# Editing a minibinder against bacterioferritin

A phenylalanine projecting from a helix was the most distinctive residue of this site on bacterioferritin, an iron-storage protein. Beside it lay a strip of aliphatic side chains and a methionine, bordered by glutamates and a lysine.

Target sequence: MKGDQKLIDCLNARLADELAAINQYFVHAEMCENWNYERLGDVIEKRAVTEMKHAEKLIERILFLEGRPIVSNLSEIRIGDQVPKMHGHDHWAEEGAIKGYNQAIRLATELGDNDTKVLLESLLKEETEHIDWIEAQMDQINQIGIQNYLAQQIRE

Starting binder sequence: MKLSETTVIMAEIMAGIAGNAYGLSKEQIEEFTDLFIEELEKLGISDIDDKYIVLKKVEKEYRRKNR

Co-folded model of the target and the binder:
């Protein structure tokens, strides 16, 4: 089905954010595993895999609309050198994703593309779950301190 | 079994990201990606969770052979 080019461009902008998120979260997970924070590393790795699922769904939708998926244009990636910075950068990435998905949902609604709207709403819900978890981590660090927080991340 | 266009695109993305994080050269990433796609074709895998399991398996074998 031939889609509106503005919607295809918007979906490719969401894809650029997703590809950046996959890279950022995968690197953060690998760094946590290298430090033997295995519990934290496993959770971040699973989040990276979720973003891979988001990218796949966006690619499929772009192709259905007879658009070209752009996989070489990644949005900004921010790597933290310590766990609190990783959570800060990941929070920033999820805020950007939520903003971008809300904008995309508005466009899909204006164009009357309800199937794209429903897809984007499902992705937005998962990004909201991700930011909620990240905020809980940042709150835990503030409440129990970074050393106690990290001690809980060494064990699976 | 032939993989869909989306599955091939995702396999290339997944292998590229993992390969870069592991410090592979561009040529090694191309080789690693081909091995990953080959294994996905053999197994008829389309689900991302299963692709990720295969990625980890192929990555282990590739690194062992190229040490």
């Amino acid at each position: 089905m031939k889609g509106d080019q503005k919607l295809i461009d918007c979906l490719n902008a969401r894809l650029a954010d997703e590809l950046a998120a996959i890279n950022q979260y995968f690197v953060h997970a690998e760094m946590c595993e290298n430090w033997n924070y295995e519990r934290l590393g496993d959770v971040i790795e699973k989040r990276a895999v979720t973003e891979m699922k988001h990218a796949e769904k966006l690619i499929e939708r772009i192709l259905f609309l007879e658009g070209r998926p752009i996989v070489s244009n990644l949005s900004e990636i921010r790597i933290g050198d310590q766990v609190p910075k990783m959570h800060g950068h990941d929070h920033w990435a999820e805020e950007g994703a939520i903003k971008g998905y809300n904008q995309a949902i508005r466009l899909a609604t204006e164009l009357g593309d309800n199937d794209t709207k429903v897809l984007l709403e499902s992705l937005l819900k998962e990004e909201t779950e991700h930011i909620d978890w990240i905020e809980a981590q940042m709150d835990q660090i503030n409440q129990i301190g970074i050393q106690n927080y990290l001690a809980q991340q060494i064990r699976e | 079994m032939k993989l869909s266009e989306t599955t091939v695109i995702m396999a290339e993305i997944m292998a590229g990201i993992a390969g870069n994080a592991y410090g592979l050269s561009k040529e090694q990433i191309e080789e690693f990606t081909d091995l990953f796609i080959e294994e996905l074709e053999k197994l008829g895998i389309s689900d991302i969770d299963d692709k990720y399991i295969v990625l980890k398996k192929v990555e282990k074998e590739y690194r062992r052979k190229n040490r």

The 67-residue binder met the target through its first and third helices. Nothing was measured in the laboratory, and all structures and outcomes below were computed. Each design was made from, and compared with, the best design so far.

## Met10Phe + Ile17His

Both edits fell in binder helix 1, where Met10 rested against target Met52, Ala55 and Glu56, and Ile17 against target Ile22, Asn23 and Phe26. With this pair, the binder was predicted to bind far less avidly. No reliable bound arrangement emerged, so the new contacts were unknown. A rigid ring replacing flexible methionine, or a polar ring entering a largely nonpolar patch, could have spoiled the fit.

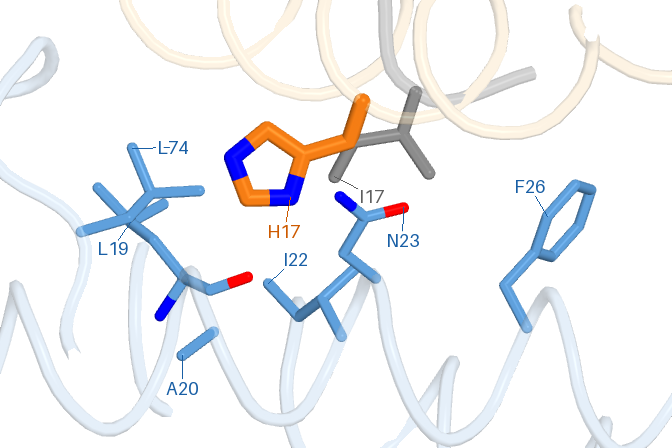
Ile17His near target Ile22, Asn23 and Phe26, with the old side chain gray, the new one orange and target residues blue. The close-ups each come from a single predicted structure, whose polar contacts are dashed; the text goes by what most predictions agree on, which may be fewer bonds.

## Met10Ile + Ala18Leu

Binder Met10 lay across target Met52, Ala55 and Glu56, while binder Ala18 touched target Phe26. Under these edits, modelled affinity moved sharply downward. Ile10 kept target Ala55 and Glu56 but exchanged Met52 for Ile59. Leu18 still met target Phe26, whereas binder Tyr22 lost that ring. Branching at position 10 or crowding at position 18 may have been responsible.

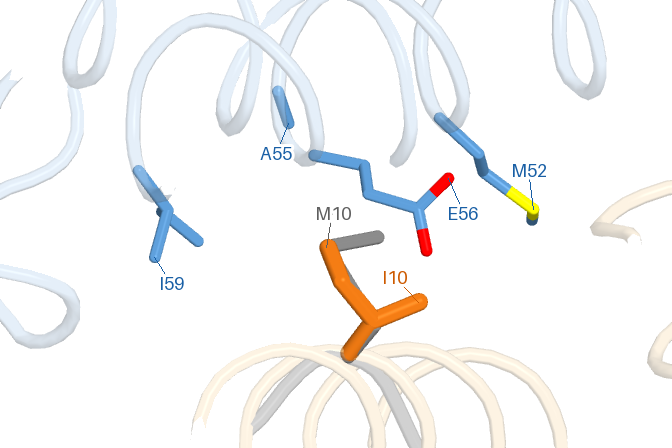
Met10Ile beside target Met52, Ala55, Glu56 and Ile59.

## Lys42Arg

Lys42, in binder helix 2, made no lasting contact with the target. For this variant, binding was expected to be stronger than that of the starting design, and it became the best design so far. Arg42 also stayed clear of the target, so its contacts did not explain the gain. Arginine keeps the positive charge and may have supported the binder's own fold.

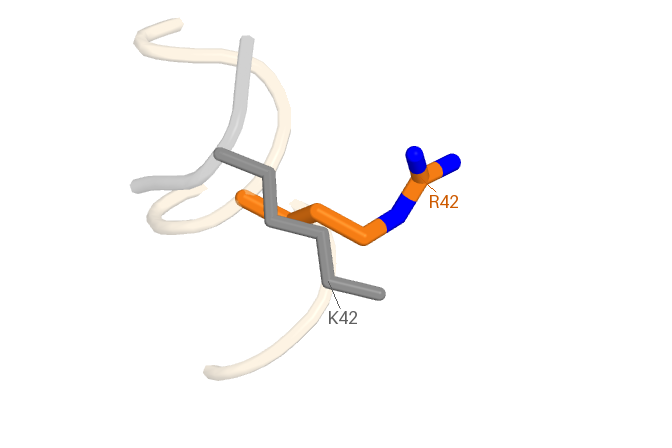
Lys42Arg, with no target residue near enough to be drawn.

## Glu5Phe

With Arg42 carried forward, this edit replaced binder Glu5, which leaned on target Leu63 from the beginning of helix 1. The model suggested that it left affinity much lower than before. Phe5 still touched target Leu63, so a more hydrophobic partner for that leucine was not enough. Glutamate often stabilizes the amino end of a helix, and that contribution may have been lost.

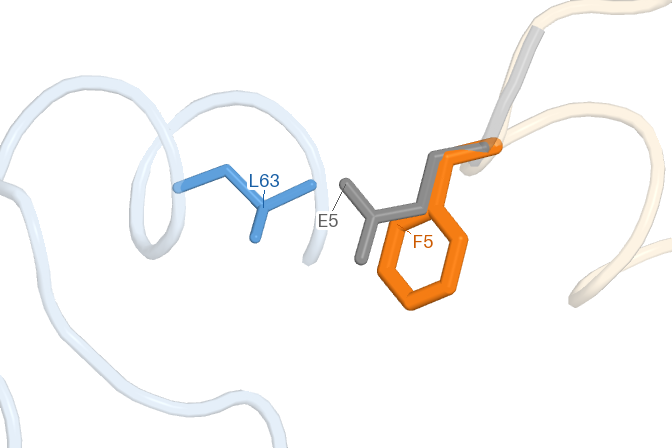
Glu5Phe next to target Leu63.

## Glu5Leu + Tyr22Lys

At opposite ends of binder helix 1, Glu5 touched target Leu63 and Tyr22 lay against target Phe26 and Glu30. Under this variant, interaction with the target was predicted to be strongly disfavoured. Leu5 retained target Leu63. Lys22 formed a salt bridge to target Glu30 but left Phe26, while binder Lys56 lost its own bridge to that glutamate and binder Thr6 parted from target Glu56. The new ion pair may merely have displaced an existing one, at the cost of aromatic packing.

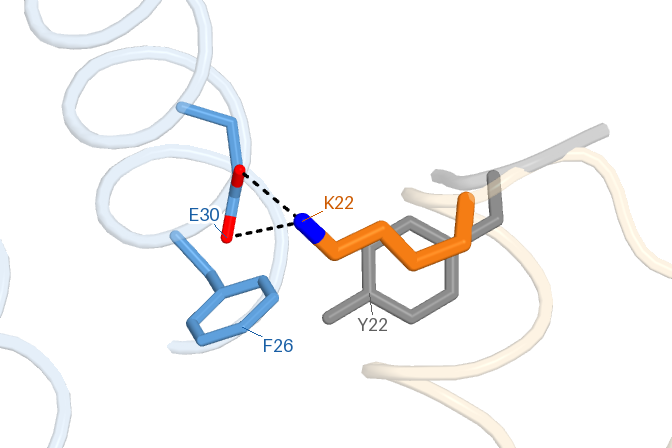
Tyr22Lys with target Phe26 and Glu30.

## Ile17Trp + Ile48Thr

Binder Ile17 sat against target Ile22, Asn23 and Phe26, and Ile48, in binder helix 3, against target Lys53 and Glu56. The variant was computed to be strongly affinity-lowering. Trp17 touched target Ile22, Phe26 and Met52 and hydrogen-bonded to Asn23. Binder Thr48 met target Met52 and Lys53 and hydrogen-bonded to Glu56. However, binder Ala18, Ala21 and Tyr22 all lost target Phe26. The bulky indole may have pushed them away, outweighing the new hydrogen bonds.

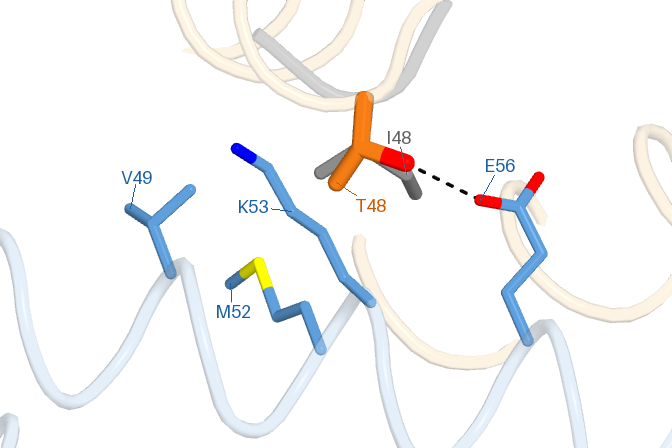
Ile48Thr among target Val49, Met52, Lys53 and Glu56.

## Ile48Glu + Asp49Phe

Binder Ile48 contacted target Lys53 and Glu56, and its neighbour Asp49 formed a salt bridge with the same lysine. With both replaced, the binder was expected to bind much less avidly. It could not be placed on the target with confidence. Plausible causes were removal of the salt bridge and the arrival of a negative charge near target Glu56.

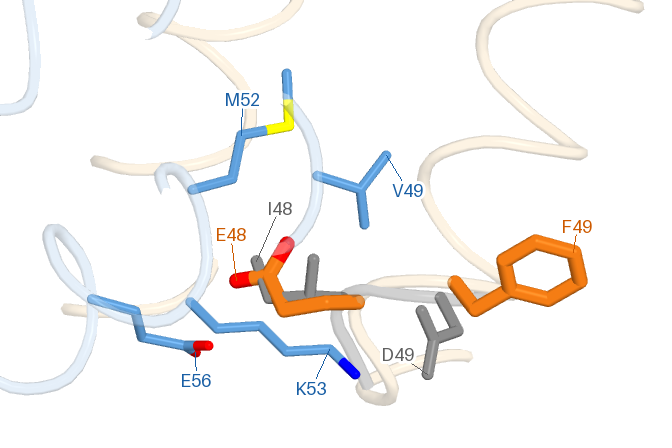
Ile48Glu + Asp49Phe with target Val49, Met52, Lys53 and Glu56.

## Glu5Lys

This edit reversed the charge of binder Glu5, the partner of target Leu63. Predicted affinity fell steeply. Lys5 still reached that leucine and binder Thr6 gained target Ile59, but binder Ala18 lost target Phe26 and binder Lys56 lost its bridge to target Glu30. These distant changes suggested a shift in how the binder sat.

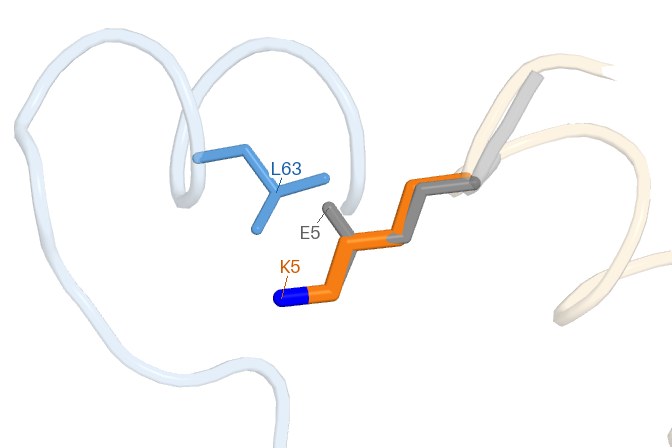
Glu5Lys beside target Leu63.

## Glu5Lys + Ile17Val

The same charge reversal beside target Leu63 was combined with shortening of binder Ile17, which touched target Ile22, Asn23 and Phe26. Binding was expected to be weaker than that of the best design so far. Lys5 made no stable target contact, while Val17 kept the partners of isoleucine. The loss was smaller than with Glu5Lys alone, suggesting that valine helped in this background.

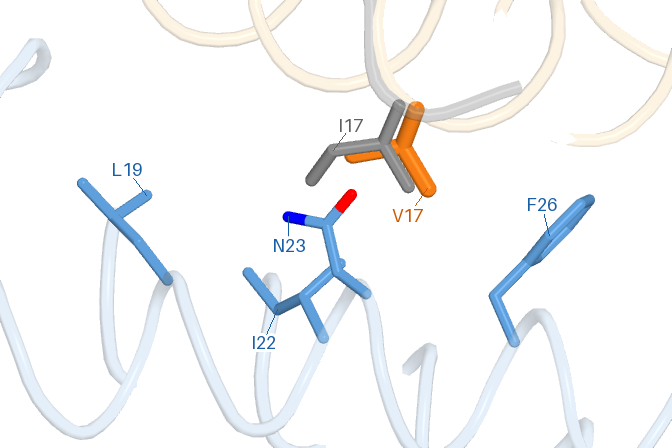
Ile17Val with target Leu19, Ile22, Asn23 and Phe26.

## Ala21Glu

Ala21, late in binder helix 1, rested on target Phe26. The model suggested that glutamate here left affinity lower than before. Glu21 came close to target Glu30, and binder Ile17 and Ala18 both lost target Phe26. Repulsion between the carboxylates probably disturbed packing around the ring, and new contacts elsewhere with target Ile59 and Met52 did not compensate.

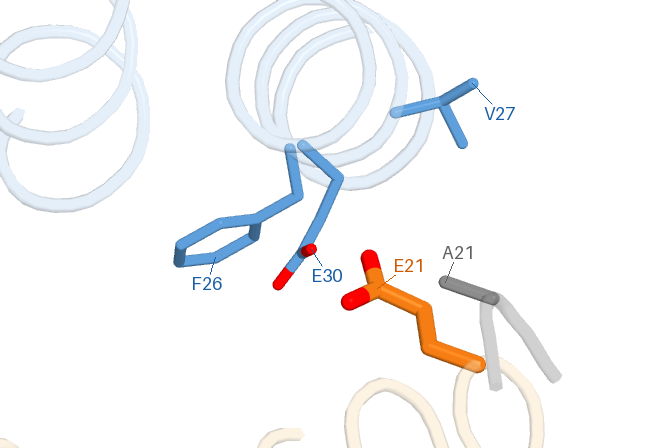
Ala21Glu near target Phe26, Val27 and Glu30.

## Ala18Met + Tyr52Glu

Binder Ala18 touched target Phe26. Tyr52, in binder helix 3, spanned target Phe26, Glu45, Val49 and Met52 and hydrogen-bonded to that glutamate. Under this variant, the modelled interaction was heavily disfavoured. Met18 still met target Phe26, but Glu52 packed only against target Val49 and brought a like charge near Glu45. Binder Lys56 also lost its bridge to target Glu30. Trading a broad aromatic contact for repulsion was a likely cause, although neither edit was tested alone.

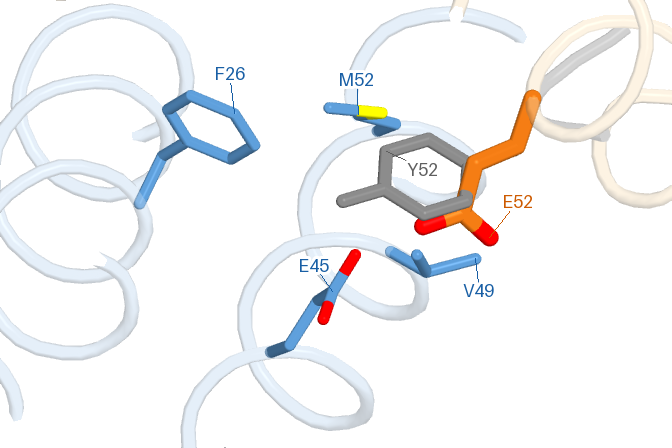
Tyr52Glu among target Phe26, Glu45, Val49 and Met52.

## Ile17Val + Lys51Leu

Binder Ile17 contacted target Ile22, Asn23 and Phe26, while Lys51, in binder helix 3, formed a salt bridge with target Glu56. The variant was predicted to be affinity-enhancing, and both edits joined Arg42 in the best design so far. Val17 retained the same partners, Leu51 had no persistent target contact, and binder Thr6 lost target Glu56. The salt bridge thus appeared dispensable. Valine may have fitted more easily, as its pairing with Glu5Lys had hinted, but the two contributions were not separated here.

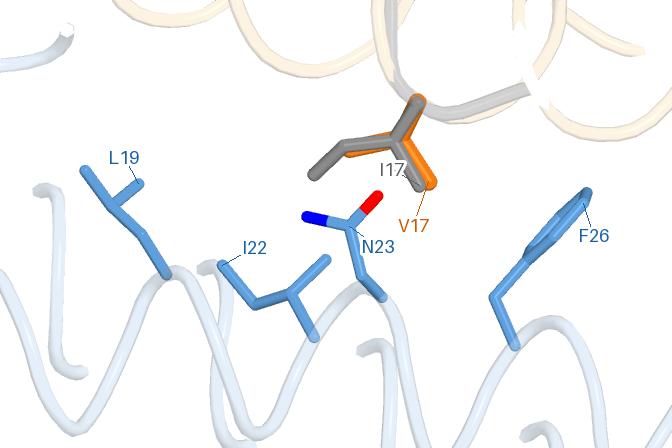
Ile17Val beside target Leu19, Ile22, Asn23 and Phe26.

## Tyr62Phe

This edit removed the hydroxyl of Tyr62, a residue of binder helix 3 without a regular target partner. The binder was predicted to bind less avidly. Phe62 likewise stayed off the target, and binder Lys56 gained a salt bridge to target Glu45. The contacts did not explain the loss; the hydroxyl may have mattered within the binder.

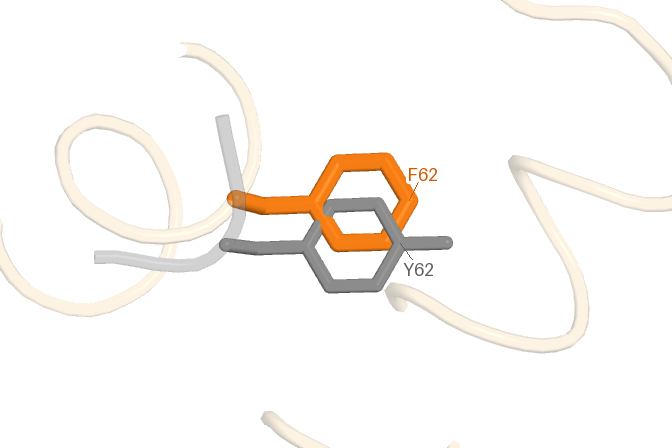
Tyr62Phe, with no target residue within drawing range.

## Phe36Tyr + Arg67Gln

Neither Phe36, in binder helix 2, nor the binder's terminal Arg67 engaged the target consistently. Under these edits, computed affinity hardly moved, and they were not kept. Tyr36 and Gln67 also remained outside the interface, which probably explained why an added hydroxyl and a lost charge were tolerated.

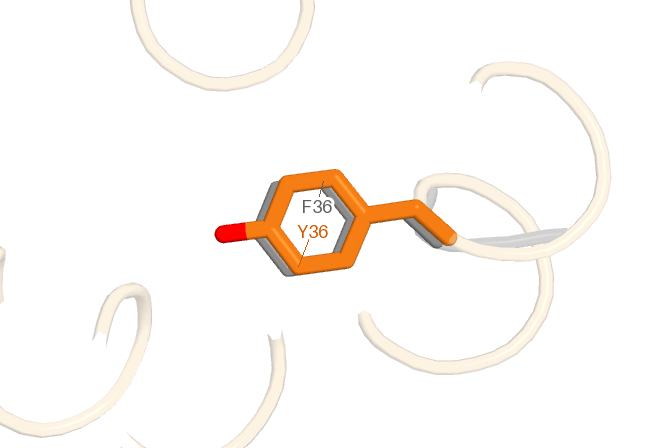
Phe36Tyr, with no target residue close enough to appear.

## Lys57Arg

Lys57, in binder helix 3, had no stable partner on the target. Binding of the variant was expected to be about on par with that of the best design so far, which was retained. Arg57 found no partner either. Binder Lys56 gained a bridge to target Glu45, apparently too little to change the outcome.

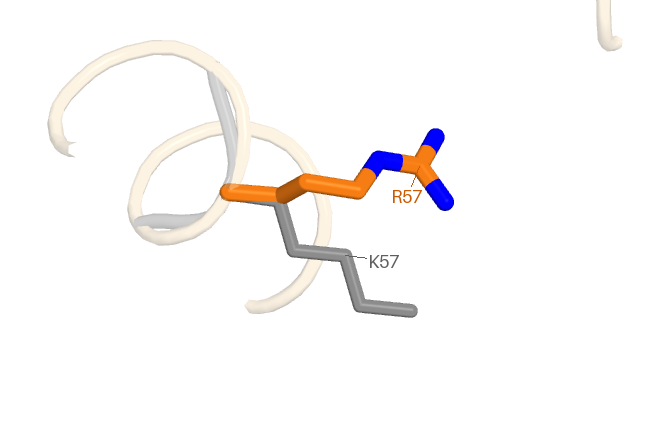
Lys57Arg, too far from the target for any of its residues to be drawn.

## Lys26Pro + Leu51Met

Binder Lys26, at the start of helix 2, and binder Leu51, in helix 3, both lacked sustained target contacts. The model suggested that the pair left affinity higher than before, and both edits were carried forward. Neither new residue engaged the target. Binder Lys56 gained the bridge to target Glu45, but this had also appeared in designs that did not improve. Proline can suit the first turn of a helix, so an effect on the fold was plausible, though Met51 could equally have contributed.

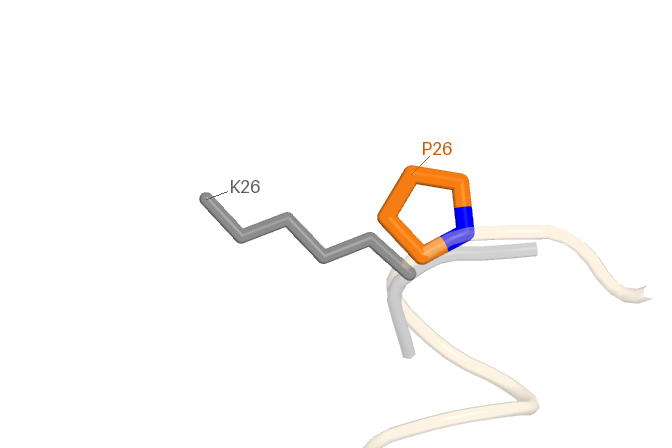
Lys26Pro, with no target residue near enough to show.

## Val8Leu + Lys57Arg

Binder Val8, in helix 1, and binder Lys57, in helix 3, made no lasting target contacts. Under this variant, the predicted interaction was essentially unaffected, and the edits were not adopted. Leu8 and Arg57 also stayed off the target, as might be expected of conservative exchanges outside the binding face.

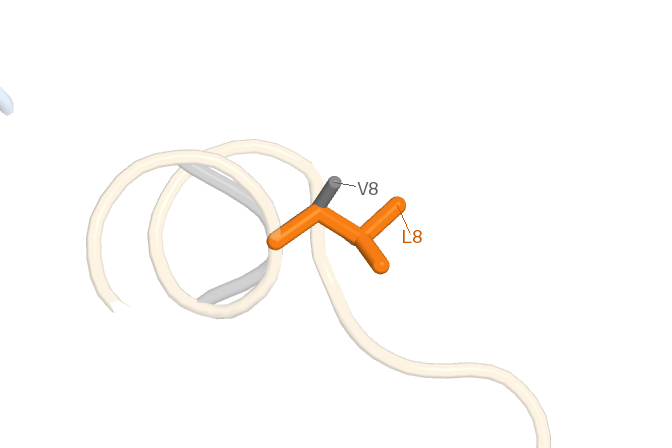
Val8Leu, with no target residue close enough to be drawn.

## Ile13Phe + Tyr22Val

In binder helix 1, Ile13 nestled against target Leu19 and Val71. Binder Tyr22 touched target Phe26 and Glu30, hydrogen-bonding to the latter. The variant was computed to be strongly affinity-lowering. Phe13 kept target Leu19 but traded Val71 for Ile22, and binder Val22 no longer held any target contact. Valine was probably too short to replace tyrosine and lacked its hydroxyl, although added bulk at position 13 may also have hurt.

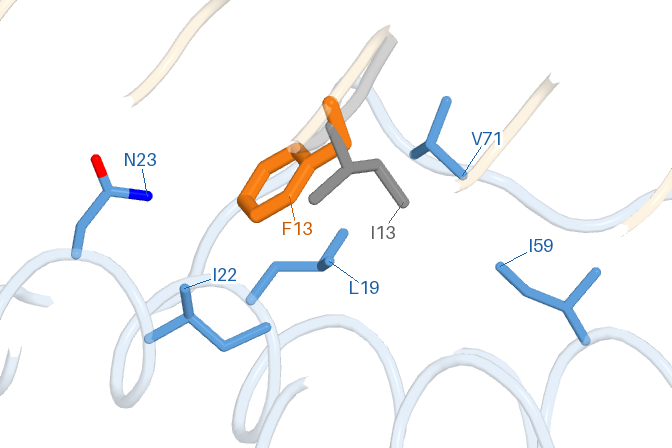
Ile13Phe among target Leu19, Ile22, Asn23, Ile59 and Val71.

## Ile17Val + Lys26Pro + Lys42Arg + Lys51Met

The best design overall was the one produced by Lys26Pro + Leu51Met. It differed from the start at four positions and was predicted to bind far more strongly, through a confidently modelled interface.

Final binder sequence: MKLSETTVIMAEIMAGVAGNAYGLSPEQIEEFTDLFIEELERLGISDIDDMYIVLKKVEKEYRRKNR

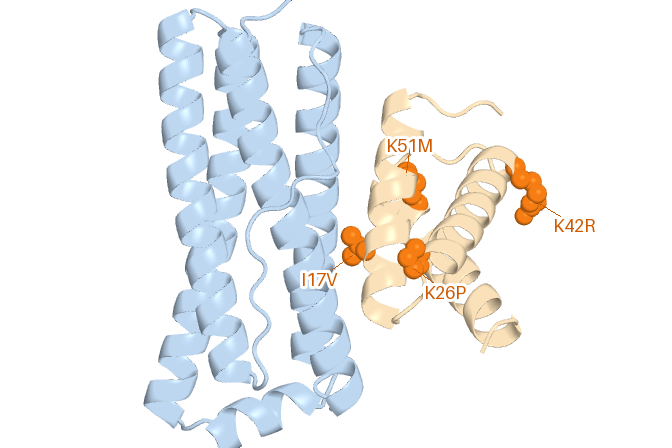
The whole final complex, with the target pale blue, the binder pale orange and side chains that differ from the start as orange spheres.

## What this target wants from a binder

The predictions favoured surrounding target Phe26 with compact side chains (binder Val17, Ala18 and Ala21) and tyrosines (binder Tyr22 and Tyr52), the latter also hydrogen-bonding to target Glu30 and Glu45. Nonpolar binder Ile9, Met10, Ile13 and Met14 covered the strip formed by target Leu19, Met52, Ala55, Ile59 and Val71. At the rim, binder Ile48 and Asp49 supplied packing and a negative charge for target Lys53, and binder Lys56 a positive charge for target Glu30 and Glu45. Glutamate was preferred at binder position 5 over every replacement tried.

The predictions argued against large side chains at binder positions 13, 17 and 18, replacement of Met10 or either interface tyrosine, and acidic residues facing target glutamates, although much of this evidence came from paired edits. They did not require a salt bridge from binder position 51. Of the retained edits, only Val17 touched the target consistently, so the predictions favoured preserving the binding face while refining the scaffold behind it.